Sequence variants of an antibody Fv against a DUF721 domain-containing protein

The target was a DUF721 domain-containing protein from Acidimicrobiales.

Target sequence: MPWTPLPDPNGPPPTNLGDVLPLVVEGLGAPSVDVLVLVHERWPEVVGEEVAGHARPLGIDGSTLKVAAESPTWASHIRWSEAEIVARLSVLLGRDEVSSVAVRVARN

Starting Fv, with heavy (H:) and light (L:) chains each numbered sequentially: VH: QVQLQQWGAGLLKPSETLSLTCAVYGGSVSDYPWSWIRQPPGKGLEWIGEIARGGKTYYNPSLKSRVTMSVDTSKNQFSLKVSSVTAADTAVYFCARLYFGFSKSDVWGKGTTVTVSS VL: QSVLTQPPSASGTPGQRVSISCSGSSSNFGDSFVWWYQQLPGTAPKLLIFLNSRRPSGVPDRFSGSKSGTSASLAISGLRSEDEADYYCAAYLENEESLVFGTGTKVTVL

In silico complex, binder last:
Amino acid sequence: MPWTPLPDPNGPPPTNLGDVLPLVVEGLGAPSVDVLVLVHERWPEVVGEEVAGHARPLGIDGSTLKVAAESPTWASHIRWSEAEIVARLSVLLGRDEVSSVAVRVARN
Amino acid sequence: QVQLQQWGAGLLKPSETLSLTCAVYGGSVSDYPWSWIRQPPGKGLEWIGEIARGGKTYYNPSLKSRVTMSVDTSKNQFSLKVSSVTAADTAVYFCARLYFGFSKSDVWGKGTTVTVSS
Amino acid sequence: QSVLTQPPSASGTPGQRVSISCSGSSSNFGDSFVWWYQQLPGTAPKLLIFLNSRRPSGVPDRFSGSKSGTSASLAISGLRSEDEADYYCAAYLENEESLVFGTGTKVTVL
Repeated sequence: MPWTPLPDPNGPPPTNLGDVLPLVVEGLGAPSVDVLVLVHERWPEVVGEEVAGHARPLGIDGSTLKVAAESPTWASHIRWSEAEIVARLSVLLGRDEVSSVAVRVARN
Repeated sequence: QVQLQQWGAGLLKPSETLSLTCAVYGGSVSDYPWSWIRQPPGKGLEWIGEIARGGKTYYNPSLKSRVTMSVDTSKNQFSLKVSSVTAADTAVYFCARLYFGFSKSDVWGKGTTVTVSS
Repeated sequence: QSVLTQPPSASGTPGQRVSISCSGSSSNFGDSFVWWYQQLPGTAPKLLIFLNSRRPSGVPDRFSGSKSGTSASLAISGLRSEDEADYYCAAYLENEESLVFGTGTKVTVL
């Protein structure tokens, strides 16, 4: 699932950095663009297979991954899993650029 | 697939430190969070805590001041210490990999009986 | 610390359906997923249900789970003698930063 954009099944050709800029601007920090691409491309590896369909990345603010969960129940599960999500990102990136997860409830 | 084998001293005196070890077979200790759960005789299960990948620990608040968990990657093992034990710490202690939705099933050790004398 | 309350016992004859409730007293439990474990005598617990109603591979479909608000239920249909065991619900209670197991239910097959 290389780089097909998450929100648009009829989307344009393969995603480039410009297609992810809204997430980076929301974050304010200056995370590596590779981090944002990896988060989108490997989302089930980041949050787990059972969670991936019930949450989506919002962006990265400083060293915090921001996540929208579809319900308070899914948000609680993601918060419980924070340390594992951070650890999996550290392995996937080869370095510690994300140190925490912030979750809020948002429809879809 | 993944199997857990656990051991440690089974008989302790009050104020001693309980020390238990769990070895991981068929997988890497570095790949998953690991948990300890205990069960006093004739009673229910009590979660002690978890050590996540990367070493961050989460402890049951009622035990947090006395509990330490660690991982030894060279031996593919993880461990539990409970300091200042009393008779209330008498229980069967299980090591486990609890399911968190990361596409692997839960795995439990067979349990180690720990008795703290009076 | 919050308690997840289960009936202390439940029983049935072979082939019957048995249900076990798991109740929390707060919205903390209402906003949590429930896990169910089976513990056969003298053994470690085994996961039967996760995320309220999902079954791991290898668990027969006669085990089912549901959750509505602050109450969850495990049902065993087609009860068999090998189902005689202790059953525990569990949930991560975020406000208490703790995984909490229920009080346990002993199921007896008559």

All structures and binding effects described here were predicted by computation, and none was measured in a laboratory.

The first variant carried H:P33A, replacing a CDR-H1 proline that only grazed target Glu84. It was predicted to bind far more avidly than the starting design and became the current lead. The alanine made no steady contact, although L:Glu94 now rested against target Ser76 and L:Leu51 left target Trp74. Proline restricts the backbone and lacks an amide hydrogen, so its removal may have let the loop settle more favorably.

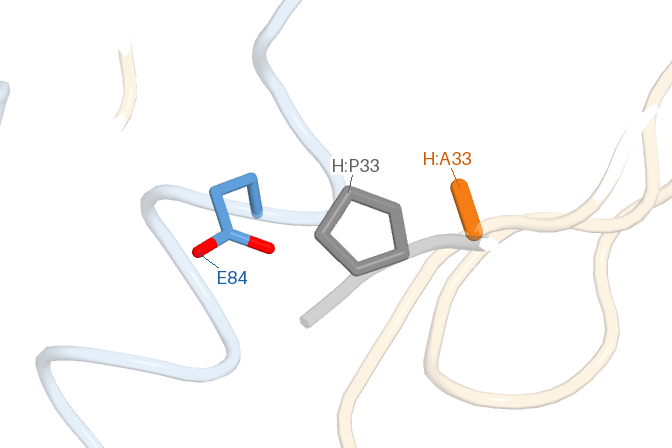
H:P33A near target Glu84, with the old side chain in gray, the new one in orange and the target in blue. Throughout, dashed lines are the polar contacts of just the one model drawn; the description keeps to bonds found in a majority of the models.

In H:E50T/R53Y/G101R, H:Glu50 had made no steady contact, H:Arg53 had formed a salt bridge with target Glu84 and touched Ala87, and H:Gly101 had brushed target Glu50. According to the structural model, the mutations decreased binding, and they were dropped. H:Tyr53 kept only the Ala87 contact, while H:Arg101 took over the Glu84 salt bridge and hydrogen-bonded to the backbone of target Val47. The binding pose shifted, suggesting that these interactions came at a cost to the overall fit.

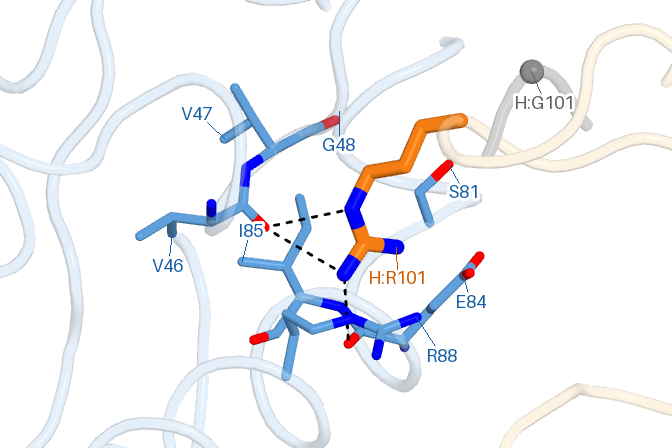
H:G101R among target residues including Val47, Ser81, Glu84 and Arg88.

H:A52F/R53H was combined with L:D31V. H:Ala52 had lightly touched target Ala83, H:Arg53 had engaged Glu84 and Ala87, and L:Asp31 had lain against Pro72. The result was a looser predicted binder than the current lead. The new residues contacted target Ala83, Ala87 and Pro72, respectively, and the L:Val31 backbone hydrogen-bonded to Thr73. Loss of the Glu84 salt bridge may have outweighed the gains, but no mutation was tested separately.

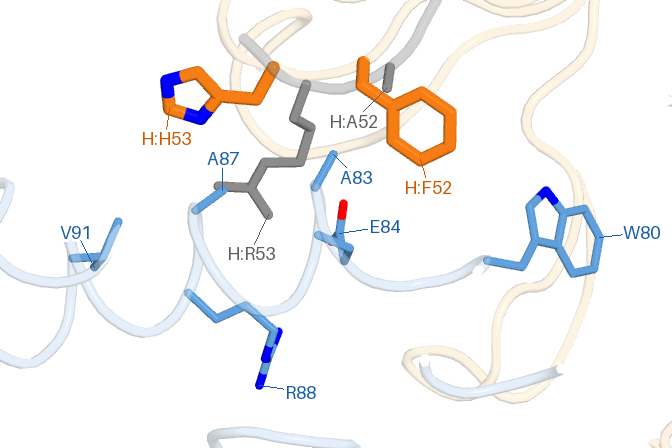
H:A52F/R53H with target residues including Ala83, Glu84 and Ala87.

Another variant joined H:F100Y/F102R to L:E94P. In CDR-H3, H:Phe100 had lain against target Trp80 and made a backbone hydrogen bond to His77, while H:Phe102 had nestled among Val47, Gly48, Ser81, Glu84 and Arg88. L:Glu94 had hydrogen-bonded to target Ser76 and paired with Arg79. Introducing these mutations brought a steep decline in predicted binding. The complex could not be modelled reliably, but placing a charge in a site that suited phenylalanine and removing a salt bridge were both plausible causes.

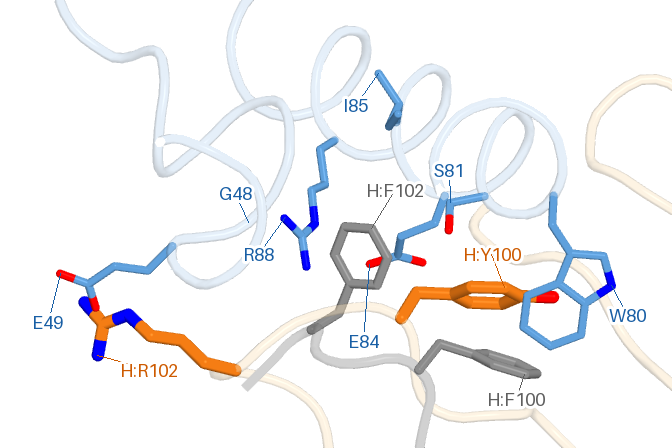
H:F100Y/F102R with target residues including Gly48, Trp80, Glu84 and Ile85.

H:V29I enlarged a CDR-H1 residue that had no steady contact with the target. Predicted binding held roughly steady, and the current lead was retained. The isoleucine also stayed off the target, and although H:Phe102 gained a contact with target Ile85, the extra methylene group appeared to matter little.

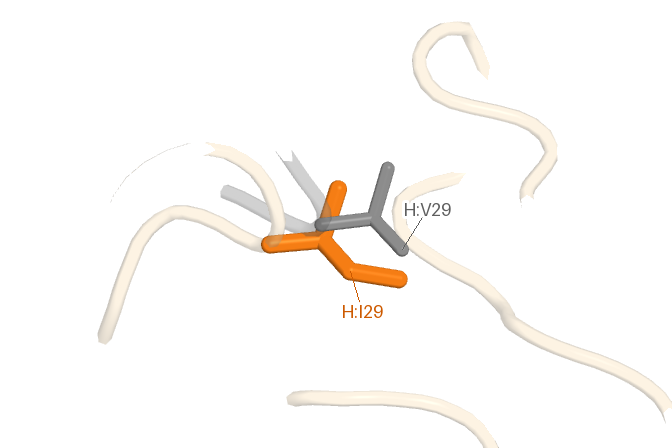
H:V29I, with no target residue near enough to be drawn.

L:F33S/R54Y/E94M altered all three light-chain CDRs. L:Phe33 had covered target Thr73, Trp74 and His77, L:Arg54 had formed a salt bridge with target Glu50, and L:Glu94 had held Ser76 and Arg79. The variant was a far weaker computed hit than the current lead. No dependable pose emerged, perhaps because an aromatic contact and two charge pairs had been removed at once.

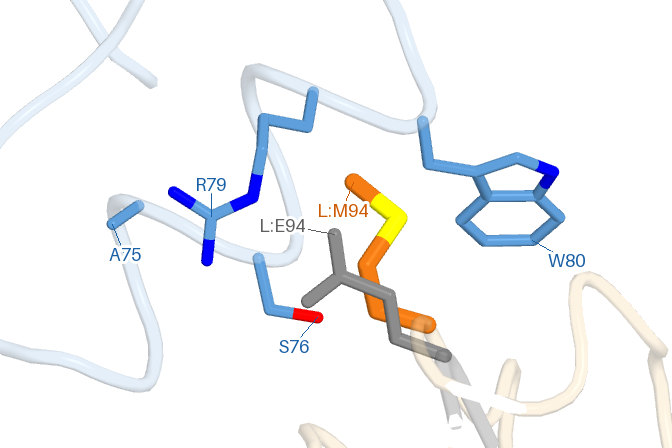
L:E94M laid onto the earlier design's pose, beside target Ala75, Ser76, Arg79 and Trp80.

L:R54K changed the CDR-L2 arginine that lay against target Glu50 and paired with its charge. This variant was expected to bind more avidly than the current lead, and took its place. Lysine preserved both the packing and the salt bridge, while H:Tyr58 gained contact with target Ala83 and H:Phe100 with Ser81. The smaller cation may have satisfied the glutamate while allowing the heavy chain to seat more closely.

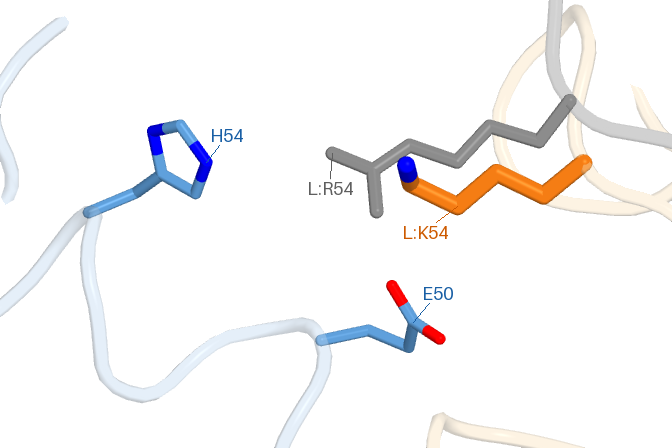
L:R54K beside target Glu50 and His54.

L:S32Y replaced a CDR-L1 serine that just reached target Thr73. In the structural model, it greatly decreased binding and was discarded. The tyrosine lay against target Ser76 and H:Arg53 gained contact with Glu84, but H:Tyr58 lost Ala83 and L:Leu99 lost Trp80. The bulky ring probably disturbed the fit elsewhere, showing how a residue can gain a contact while the interface as a whole suffers.

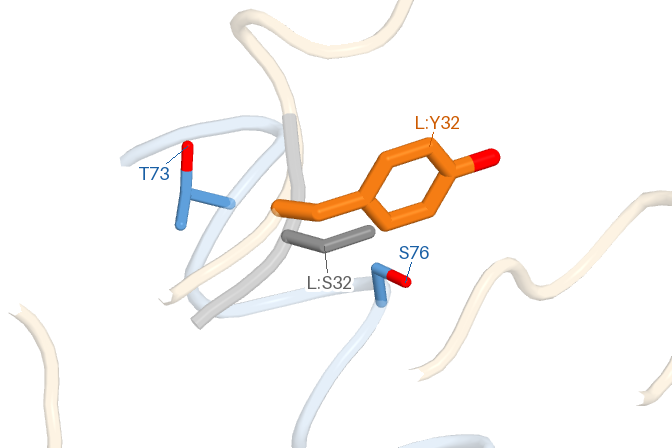
L:S32Y beside target Thr73 and Ser76.

L:F33H substituted the phenylalanine that spanned target Thr73, Trp74 and His77. The resulting Fv was modelled as a much looser binder than the current lead. Histidine kept the first two contacts but not His77, and H:Phe100 lost target Ser81. A smaller, more polar ring apparently could not cover this stretch of helix as well.

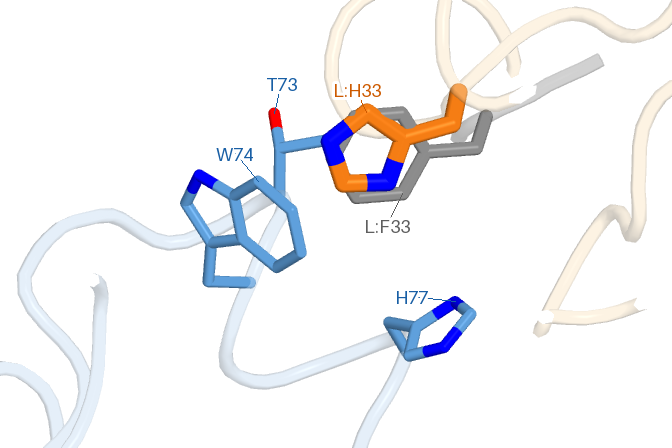
L:F33H facing target Thr73, Trp74 and His77.

H:V29I was then combined with L:S53N/S98A, in CDR-L2 and CDR-L3. None of the original residues had touched the target steadily. Together the mutations gave an improvement in predicted binding, and all three were carried forward in the current lead. The new residues made no steady contacts either, and L:Glu94 lost its hydrogen bond to target Ser76, so these contacts did not explain the gain. An indirect effect on loop shape was possible, although H:V29I alone had been about neutral.

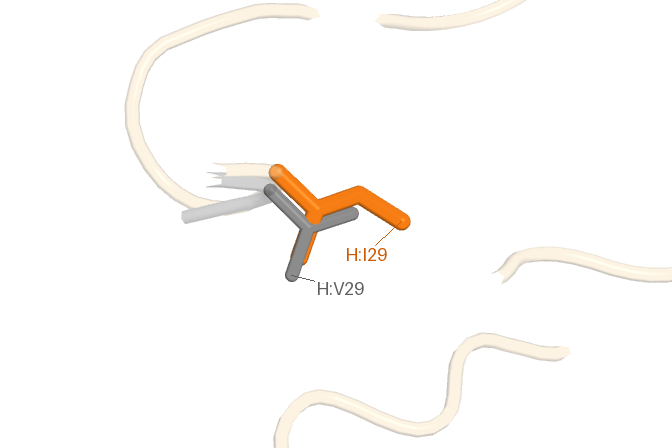
H:V29I in the combined variant, with no target residue close enough to show.

H:A33Y/F102N was paired with L:D31T. In the current lead, H:Ala33 made a backbone hydrogen bond to target Glu84, H:Phe102 lay among Val47, Gly48, Ser81, Glu84, Ile85 and Arg88, and L:Asp31 touched Pro72. Predicted binding deteriorated sharply. H:Tyr33 leaned on target Ala83 and Glu84 without the hydrogen bond, and H:Asn102 and L:Thr31 made only glancing contacts. L:Trp35 gained target Trp80, but H:Trp47 lost it, H:Arg53 left Ala87, and H:Phe100 lost its bond to His77. Vacating the broad H:Phe102 site was a likely contributor, though its effect was not isolated.

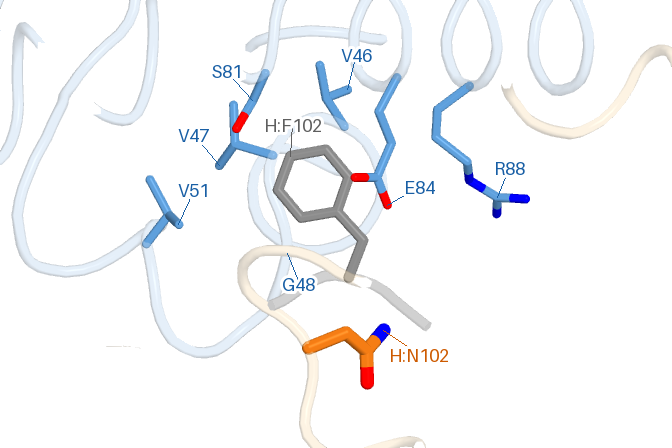
H:F102N among target residues including Val47, Gly48, Ser81 and Arg88.

The next variant combined H:Y58W with L:F33I/L51K. H:Tyr58 had hydrogen-bonded to target Glu82, L:Phe33 had covered Thr73, Trp74 and His77, and L:Leu51 had touched target Glu50, Trp74 and His77. It was a much weaker predicted hit than the current lead. Its placement on the target was uncertain, so no new contacts could be assigned. A branched side chain and a charged one may have been poor partners for the target's two rings.

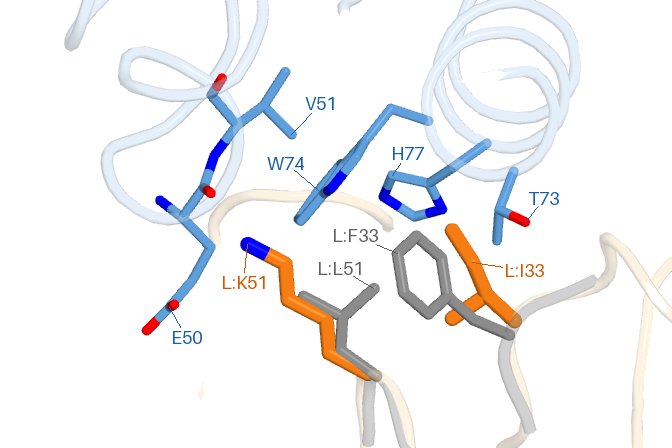
L:F33I/L51K laid onto the earlier design's pose, near target Glu50, Thr73, Trp74 and His77.

L:F33N put a small amide in place of the ring lying on target Thr73, Trp74 and His77. The variant was predicted to bind far less avidly than the current lead. Asparagine reached only Trp74, and heavy-chain contacts with target Ala83 and Val91 disappeared, as did the H:Ala33 hydrogen bond. L:Glu94 regained its bond to target Ser76, and H:Arg53 paired with Glu84 but approached the like-charged Arg88. As with histidine, the loss of nonpolar surface seemed the likeliest cause.

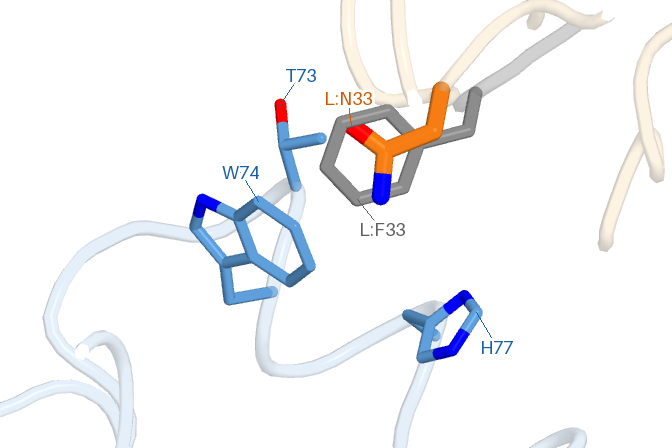
L:F33N facing target Thr73, Trp74 and His77.

H:F100R replaced a ring that touched target Trp80, Ser81 and Glu84, at a position whose backbone bonded to His77. According to the model, binding was essentially unaffected, and the current lead was kept. Arginine retained the His77 bond and the Trp80 and Ser81 contacts, and added a hydrogen bond to the Trp80 backbone. Its long side chain and extra bond probably compensated for the missing ring.

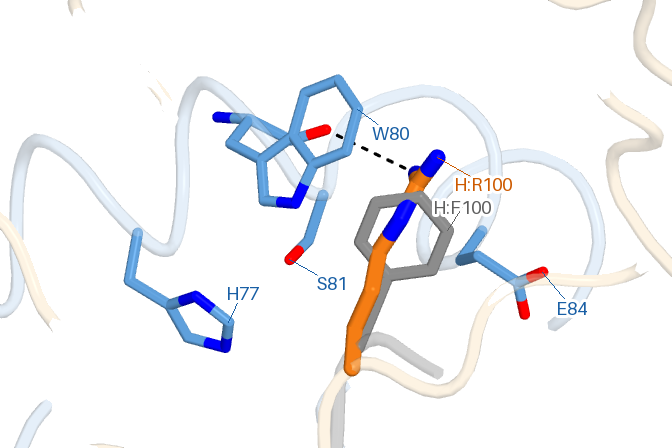
H:F100R with target His77, Trp80, Ser81 and Glu84.

H:R53F was introduced with L:G30Q/F33M. H:Arg53 had rested on target Ala87 and Ser90 and formed a salt bridge with Asp96, L:Gly30 had skimmed Thr73, and L:Phe33 had spanned Thr73, Trp74 and His77. The mutations produced a large decline in computed binding. H:Phe53 touched target Ser90 and Asp96 without a charge pair, and L:Gln30 remained peripheral. L:Met33 missed target His77 and H:Phe100 lost Ser81, echoing L:F33H. Hydrophobicity alone may therefore have been insufficient there, although the lost salt bridge could also have contributed.

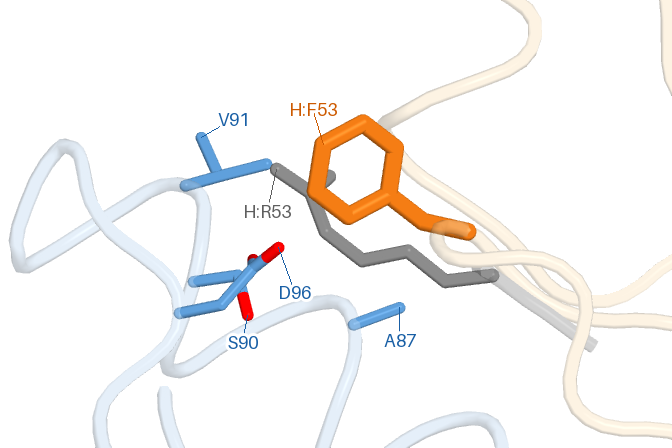
H:R53F with target Ala87, Ser90, Val91 and Asp96.

H:Y58S shortened the CDR-H2 residue that had hydrogen-bonded to target Glu82. Predicted binding stayed about level, and the mutation was not adopted. Serine made no steady contact, H:Ala52 lost target Ala83, and L:Glu94 recovered its hydrogen bond to Ser76. The tyrosine's bond apparently contributed little, or its loss was offset.

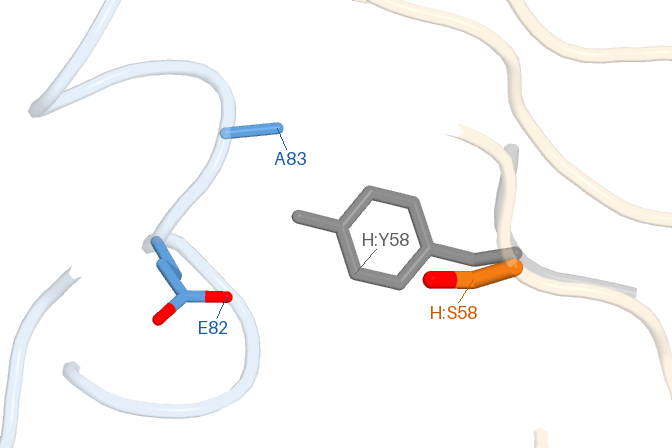
H:Y58S beside target Glu82 and Ala83.

The best design overall carried H:V29I/P33A and L:S53N/R54K/S98A. It was predicted to bind far better than the starting Fv, through a confidently modelled interface.

Its sequence was: VH: QVQLQQWGAGLLKPSETLSLTCAVYGGSISDYAWSWIRQPPGKGLEWIGEIARGGKTYYNPSLKSRVTMSVDTSKNQFSLKVSSVTAADTAVYFCARLYFGFSKSDVWGKGTTVTVSS VL: QSVLTQPPSASGTPGQRVSISCSGSSSNFGDSFVWWYQQLPGTAPKLLIFLNNKRPSGVPDRFSGSKSGTSASLAISGLRSEDEADYYCAAYLENEEALVFGTGTKVTVL

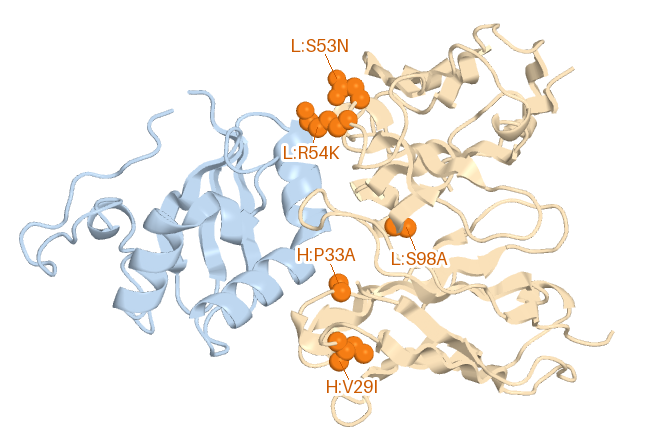
The final complex, with the target in pale blue, the binder in pale orange and the side chains that differ from the start as orange spheres.

The predictions favored a binder that laid aromatic side chains along the target's helical surface from Thr73 to Arg88. The clearest preference was for L:Phe33 against target Thr73, Trp74 and His77, flanked by L:Trp35 and L:Leu51. H:Phe102 bridged target Val47 and Gly48 to the helix around Glu84, although it was replaced only in combinations. H:Trp47, H:Phe100, L:Tyr92 and L:Leu99 surrounded target Trp80, and arginine could stand in for H:Phe100 with the backbone bond to His77 intact.

Around this core, the predictions favored alanine over proline at H:33 and complementary charges: lysine in preference to arginine at L:54 opposite target Glu50 and, on less direct evidence, L:Glu94 opposite Arg79 and H:Arg53 near Glu84 or Asp96. H:Tyr58 appeared dispensable. They disfavored a bulky ring at L:32, smaller or more polar residues at L:33, and combinations that removed aromatic packing and salt bridges together.